Interviewer: How does a nanobody grip a surface where hydrophobic side chains lie among charges of both signs? That is the problem at this site on F-actin-capping protein subunit alpha from Arabidopsis thaliana.

The target sequence is: MADEEDELLETELSYDQKKEIAKWFFLNAPAGEINYVAKDLKAVLSDEEVYNEAAMEAFPVYNKTHMICLEMPSGAGDVIVSSYSEINENEYLDPRTAQVAIVDHVKQICTKVRPANDEELPSLYIEEYRYALDAEIQRYVSESYPKGMSAVNCVKGKDNEGPGSDFELVVIITAMRLSPQNFCNGSWRSVWNIDFQDESQVLDIKGKLQVGAHYFEEGNVELDAKKDFQDSTIFQSADDCAIAIANIIRHHETEYLASLEVAYSKLPDNTFKDLRRKLPVTRTLFPWQNTLQFSLTREVEKELGLGK

The starting nanobody is: ELQLVESGGGLVQAGGSLTVSCAASGPSFSTYAMAWSRQAPGKERELVATITSGGDTYYADTVKGRFTISRDNAKNTLYLQMNSLKPEDTAMYYCAASAPVWYIIMRGNSYEYWGQGTQVTVSG

The predicted pose of the binder on its target:
Amino acid sequence: MADEEDELLETELSYDQKKEIAKWFFLNAPAGEINYVAKDLKAVLSDEEVYNEAAMEAFPVYNKTHMICLEMPSGAGDVIVSSYSEINENEYLDPRTAQVAIVDHVKQICTKVRPANDEELPSLYIEEYRYALDAEIQRYVSESYPKGMSAVNCVKGKDNEGPGSDFELVVIITAMRLSPQNFCNGSWRSVWNIDFQDESQVLDIKGKLQVGAHYFEEGNVELDAKKDFQDSTIFQSADDCAIAIANIIRHHETEYLASLEVAYSKLPDNTFKDLRRKLPVTRTLFPWQNTLQFSLTREVEKELGLGK
Amino acid sequence: ELQLVESGGGLVQAGGSLTVSCAASGPSFSTYAMAWSRQAPGKERELVATITSGGDTYYADTVKGRFTISRDNAKNTLYLQMNSLKPEDTAMYYCAASAPVWYIIMRGNSYEYWGQGTQVTVSG
Repeated sequence: MADEEDELLETELSYDQKKEIAKWFFLNAPAGEINYVAKDLKAVLSDEEVYNEAAMEAFPVYNKTHMICLEMPSGAGDVIVSSYSEINENEYLDPRTAQVAIVDHVKQICTKVRPANDEELPSLYIEEYRYALDAEIQRYVSESYPKGMSAVNCVKGKDNEGPGSDFELVVIITAMRLSPQNFCNGSWRSVWNIDFQDESQVLDIKGKLQVGAHYFEEGNVELDAKKDFQDSTIFQSADDCAIAIANIIRHHETEYLASLEVAYSKLPDNTFKDLRRKLPVTRTLFPWQNTLQFSLTREVEKELGLGK
Repeated sequence: ELQLVESGGGLVQAGGSLTVSCAASGPSFSTYAMAWSRQAPGKERELVATITSGGDTYYADTVKGRFTISRDNAKNTLYLQMNSLKPEDTAMYYCAASAPVWYIIMRGNSYEYWGQGTQVTVSG
């Protein structure tokens, strides 16, 4: 065991090993921080091809996972990059403007837009529900999430032209607060699936919330809190459904945030500084020889129970 | 978008009392977590008191029992009542606010919105 680890530390990593390690660092960058990771990797990688391939493979996954917002040209607003808006790897629908954003994932920019095709948009029947819900969600987000963004996408049943068939809308709410001068960054993502069930005349509502924090004064601490919700309401007009759904979302998110306020208000101000001091400083030079050991050692440590 | 303006600072004798106020303008005052911080000359900014959107309060040990934070959501105003003032309370007092979503990163002086400050000077 020890001799094998020492031997691995002394061997030069292959091209593919370097690429997979670089991809791991990109994919594990905290929300909003992938470009800092990219800068660090570029500084320590001697092989530009390894960097370029790792970035081309990792950035699309990272961008969709974190639901990044990209400014569209000509003041058209922002598009949210997600699996729910994805037309193909490089094209993402903005349902609010009926445009498709063409995205360079590695540069994290929207390079141009095109009009959406009819097949990429929901029917006029569904669009009434999507539009009404989008308006109510924008109002809620503007009140509750500074610089927050939202989108409402139809993910099932786009071709349904009237009553008698089911469809599904997804609400995305995302916000980020980057405060590197205070050594603390935060992120919020919530996703709400609304299944419009015509036969039962019920909306089935499922929510997934994710709150992230990254503290990096004298160390690194990452917190990631997730919460799931389930609710329902009756299937009504587009306007009535929009109000009911938005009220349900507001209720659950507000209640969750209030519970976080209570829990965290009881902690001393120095709690996270004390925690950070107990963790190693992580902004050291990237030691390629030790990176393979890190991946293998972690697996071995789990099997041996070295945390005891 | 949220604007904060402090007032009520001034010169006061040791052992005296003073209330400073923070008027907020902009949307949704009642949903924001609020705080008072202070900065004495040559020292780092110190969080003095916080109040959540739901009214729960926290105080620094240096001011517990002497200072009271409160809010009036109908008037969009935050208050700090300071009693039994000491010369070491001399500082510029700043009002701060942030949305509840960022509460887990608002520890210390990482609030989103800040006022210009109001000077409190305690003589004697």

Designer: It has to cover the greasy parts without burying unpaired charges. All structures and binding effects here are computed from a model's assessment of the interface, not measured. Numbering runs sequentially along each chain, without an antibody scheme.

Interviewer: What does W102→E do in the nanobody's CDR3?

Designer: The tryptophan lies across target A175, M176, R177, G186 and S187. With glutamate, predicted affinity is about unchanged, so the start remains the working design. E102 forms a salt bridge with R177, and the binder shifts toward target E143. These gains may offset the lost packing.

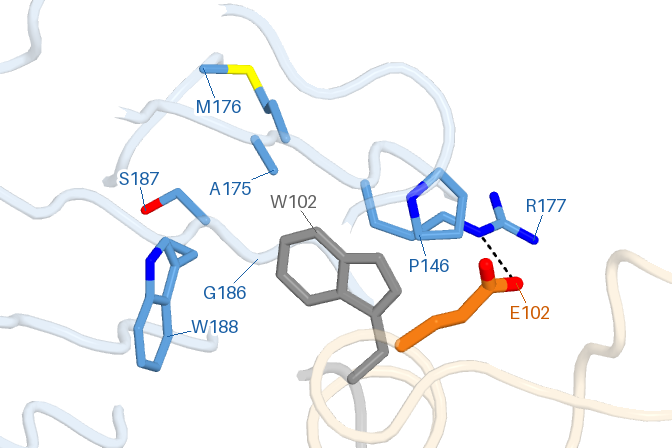
W102→E, with the old side chain gray, the new one orange, and target residues including M176 and R177 blue. Each close-up shows one of several predicted models, with close polar atoms joined by dashes; a bond that most other predictions lack is treated as absent in the text.

Interviewer: And V101→F?

Designer: The valine sits against target Y145, W188 and L257. This candidate is far less likely to bind, by the model, and has no reliable placement. The ring may be too bulky for that space.

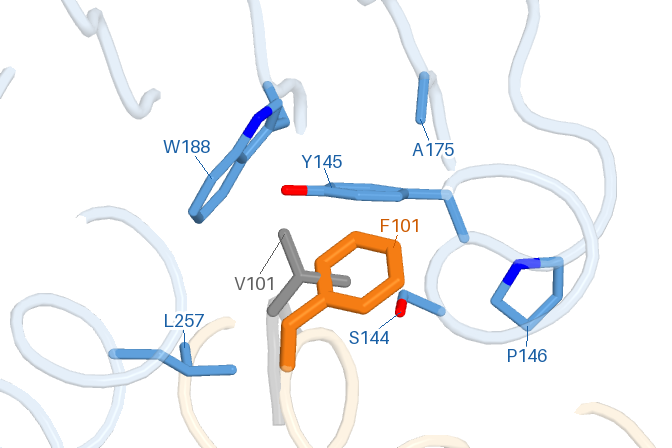
V101→F beside target Y145, W188 and L257.

Interviewer: What about P27→F + V101→L?

Designer: P27, in CDR1, has no steady target contact, while V101 occupies that same hydrophobic patch. Predicted affinity increases, and this becomes the working design. L101 meets target W188, V211 and L257, and F27 grazes E143. The pose shifts: binder Y32 hydrogen-bonds to the E143 backbone, while binder T52, S53 and Y103 leave target E261. Leucine may fill the patch better, though neither replacement can be credited alone.

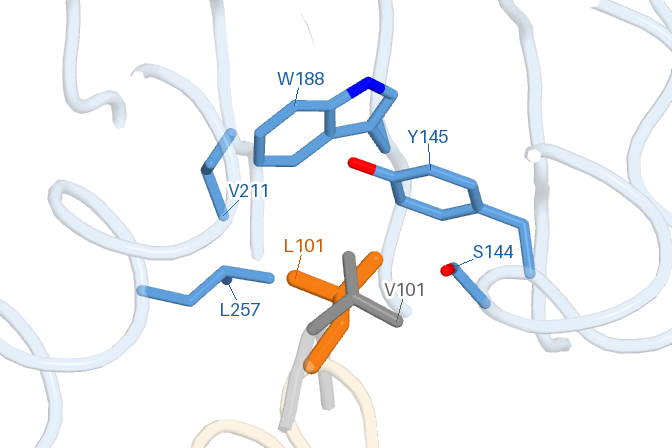
V101→L among target W188, V211 and L257.

Interviewer: How does F27→P + W102→M fare?

Designer: F27 brushes target E143, and W102 covers the strands around R177 and G186. The pair underperforms badly in silico, with no dependable pose. Losing both rings may cost packing, but glutamate is tolerated at 102 in the starting design, so the tryptophan is not clearly responsible.

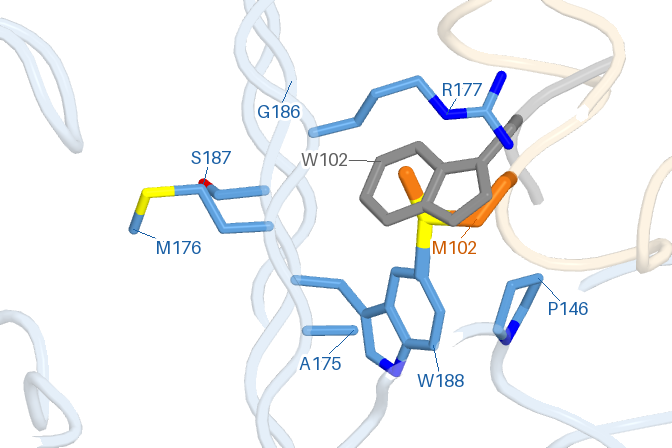
W102→M near target M176, R177 and G186.

Interviewer: What happens with E112→Y?

Designer: Binder E112 rests against target R177 and forms a salt bridge with it. Tyrosine is predicted to impair binding severely, and the binder's position becomes uncertain. A large neutral ring is probably a poor substitute for that charge pair.

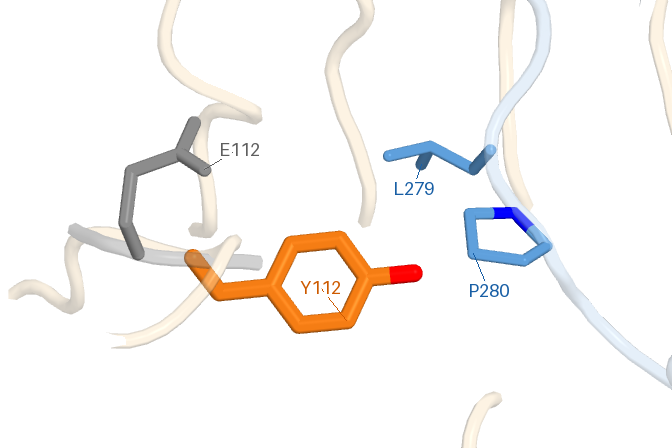
E112→Y with target L279 and P280, the old binder overlaid on the new pose.

Interviewer: And F27→P + I105→S?

Designer: F27 skims target E143, while I105 touches V211 and makes a backbone hydrogen bond to Y215. This candidate is far inferior by the score and yields no trustworthy pose. Serine could keep a backbone bond, so lost hydrophobic bulk or the proline may be the cause.

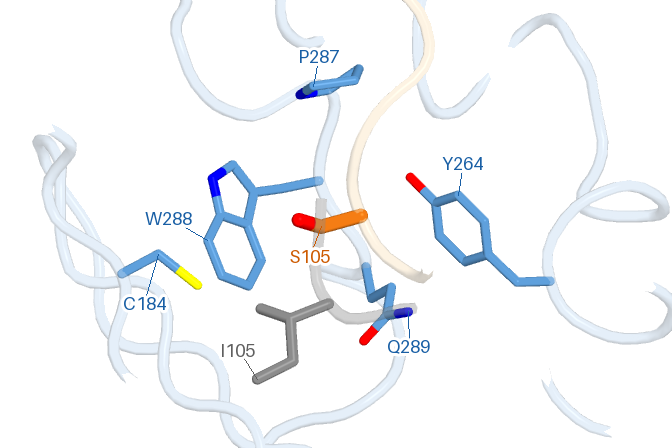
I105→S with target C184, Y264 and W288, the old binder overlaid on the new pose.

Interviewer: What of F27→P + A99→D?

Designer: Both old residues make only glancing contact, F27 with target E143 and A99 with S144 and P146. Predicted affinity decreases sharply, and no convincing arrangement emerges. Aspartate may be costly to strip of water there. However, every candidate carrying F27→P falls steeply, so its effect cannot be separated from its partners'.

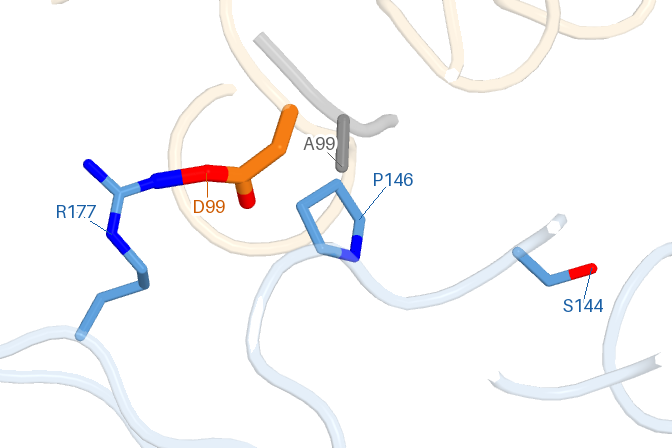
A99→D beside target S144, P146 and R177.

Interviewer: How about E112→D?

Designer: The glutamate pairs with target R177. Aspartate outperforms it in silico and joins F27 and L101 in the working design. D112 keeps the salt bridge and leans on target P146. The shorter acid may hold the charge pair with less flexibility to give up.

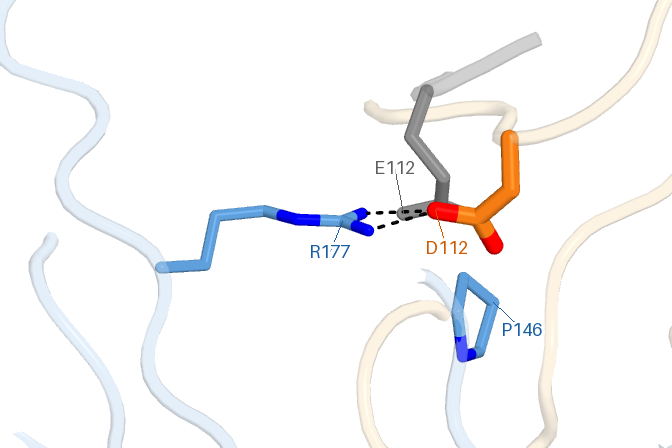
E112→D beside target P146 and R177.

Interviewer: What follows from L101→V + M106→Q?

Designer: L101 now contacts target Y145, W188 and L257, and M106 lies along R177, S179, C184 and N185. The model rates this candidate much less likely to bind. Yet V101 keeps the same neighbors, and Q106 hydrogen-bonds to R177, S179 and the C184 backbone. Binder I104 does lose target Y264, and valine may fit more loosely, but the contacts do not readily explain so large a drop.

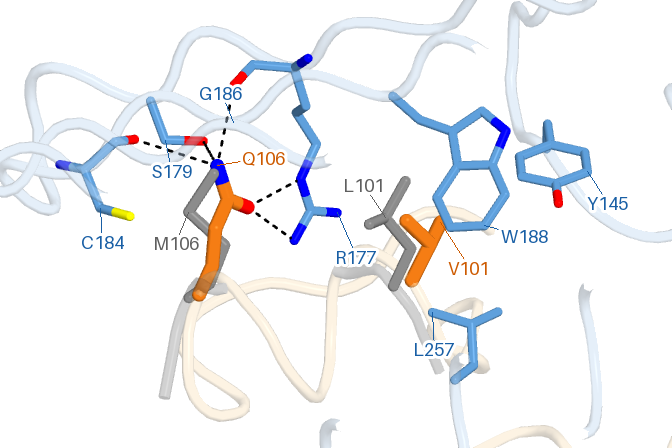
L101→V + M106→Q with target Y145, R177, S179 and W188.

Interviewer: And G26→A + D112→S?

Designer: Binder G26 just reaches target E143, while D112 touches P146 and pairs with R177. Predicted affinity decreases greatly, leaving the pose unresolved. Loss of the acid is a plausible reason, consistent with tyrosine at 112, although alanine could also strain CDR1.

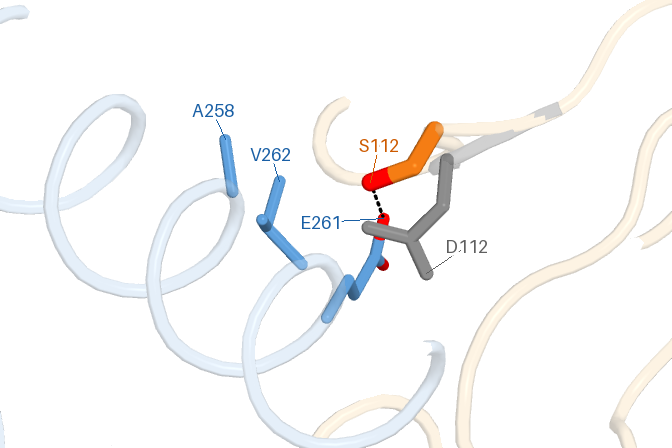
D112→S with target A258, E261 and V262, the old binder overlaid on the new pose.

Interviewer: What does M106→E + R107→M do?

Designer: M106 lies by target R177 and S179. R107 forms a salt bridge with target D269 and touches F272. The combination is predicted to improve binding, and both replacements enter the working design. E106 pairs with R177, hydrogen-bonds to S179 and N182, and contacts C184. M107 gives up the salt bridge and nestles among target Y215, Y264 and F272. An acid seems to suit the polar patch and methionine the aromatic cluster, but their separate shares are unknown.

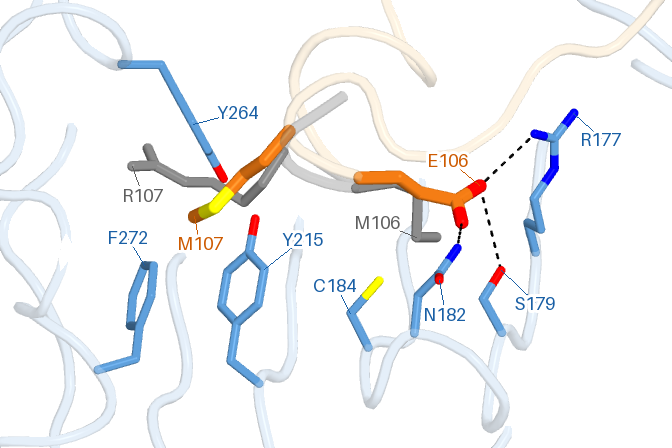
M106→E + R107→M with target R177, S179, N182, Y215, Y264 and F272.

Interviewer: How does A99→N + E106→N compare?

Designer: A99 sits against target P146, and E106 holds the polar network around R177. By the score, this candidate is far inferior, and its placement is unreliable. Asparagine at 106 cannot make the salt bridge, and at 99 it may crowd P146. Either could account for the drop.

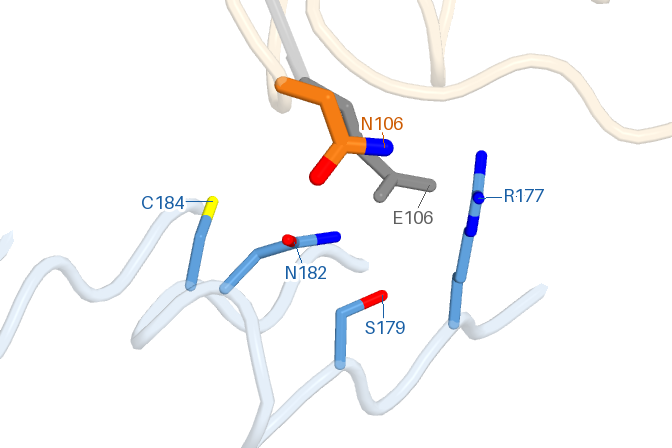
E106→N near target R177, S179, N182 and C184.

Interviewer: What about P100→W + I105→Y?

Designer: P100 touches target L257, and I105 now contacts G186 while keeping its backbone bond to Y215. The pair strongly underperforms in silico. In a shifted pose, W100 meets target R177, S187 and W188, and Y105 meets Y264. CDR1 gains contacts, but binder L101 loses Y145, W188 and L257. The larger rings may pry the leucine off its patch.

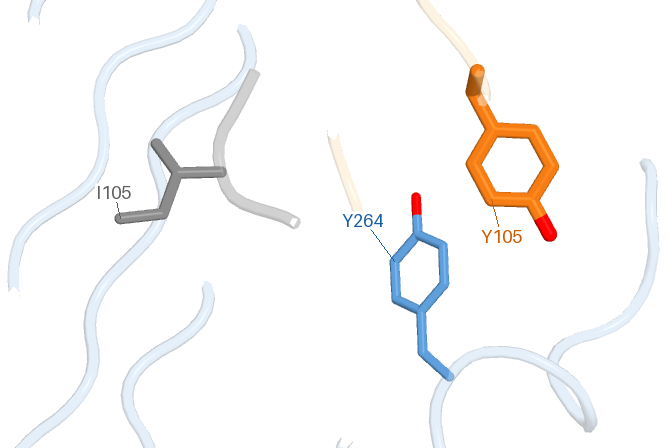
I105→Y with target Y264, the old binder overlaid on the new pose.

Interviewer: And W102→E + I104→K?

Designer: W102 spans target P146, A175, M176, R177 and G186. I104 rests on a target helix at L257, L260, E261 and Y264. These replacements are predicted to impair binding heavily, with no settled pose. Burying lysine against that largely hydrophobic face is a likely cost. W102→E is roughly neutral in the starting design, but need not be here.

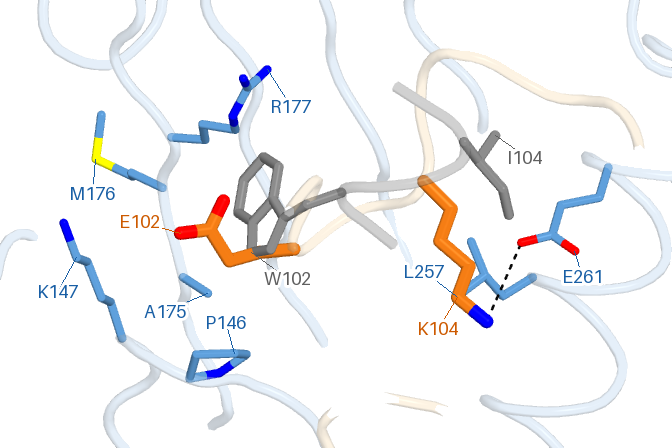
W102→E + I104→K with target P146, R177, L257 and E261.

Interviewer: Which design ranks highest overall?

Designer: The one carrying P27→F + V101→L + M106→E + R107→M + E112→D. It far outperforms the start in silico, and its interface is predicted with confidence.

Its sequence is: ELQLVESGGGLVQAGGSLTVSCAASGFSFSTYAMAWSRQAPGKERELVATITSGGDTYYADTVKGRFTISRDNAKNTLYLQMNSLKPEDTAMYYCAASAPLWYIIEMGNSYDYWGQGTQVTVSG

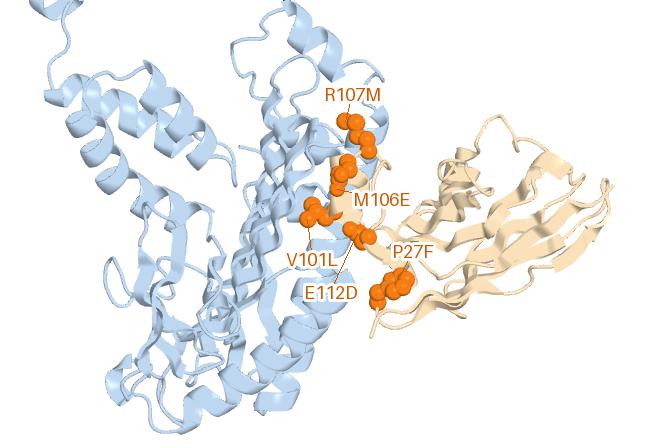
The final complex, target pale blue and binder pale orange, with side chains that differ from the start as orange spheres.

Interviewer: So what does this target want from a binder?

Designer: The predictions favor a CDR3 with a hydrophobic center and acids at 106 and 112, both paired with target R177. Aspartate over glutamate at 112 is the only gain traced to a single replacement.

In the favored design, binder L101 fills the patch at target Y145, W188 and L257, W102 covers the strands, and P100 and I104 lie on the helix. Binder I105 makes a backbone bond to target Y215, and M107 meets the aromatic cluster. A small A99 sits by target P146, while F27 and Y32 in CDR1 reach target E143.

The predictions argue against phenylalanine at 101 and tyrosine at 112. Less certainly, because the replacements come in pairs, they disfavor otherwise removing either acid, proline at 27, larger polar residues at 99, lysine at 104, serine at 105, and big rings at 100 and 105.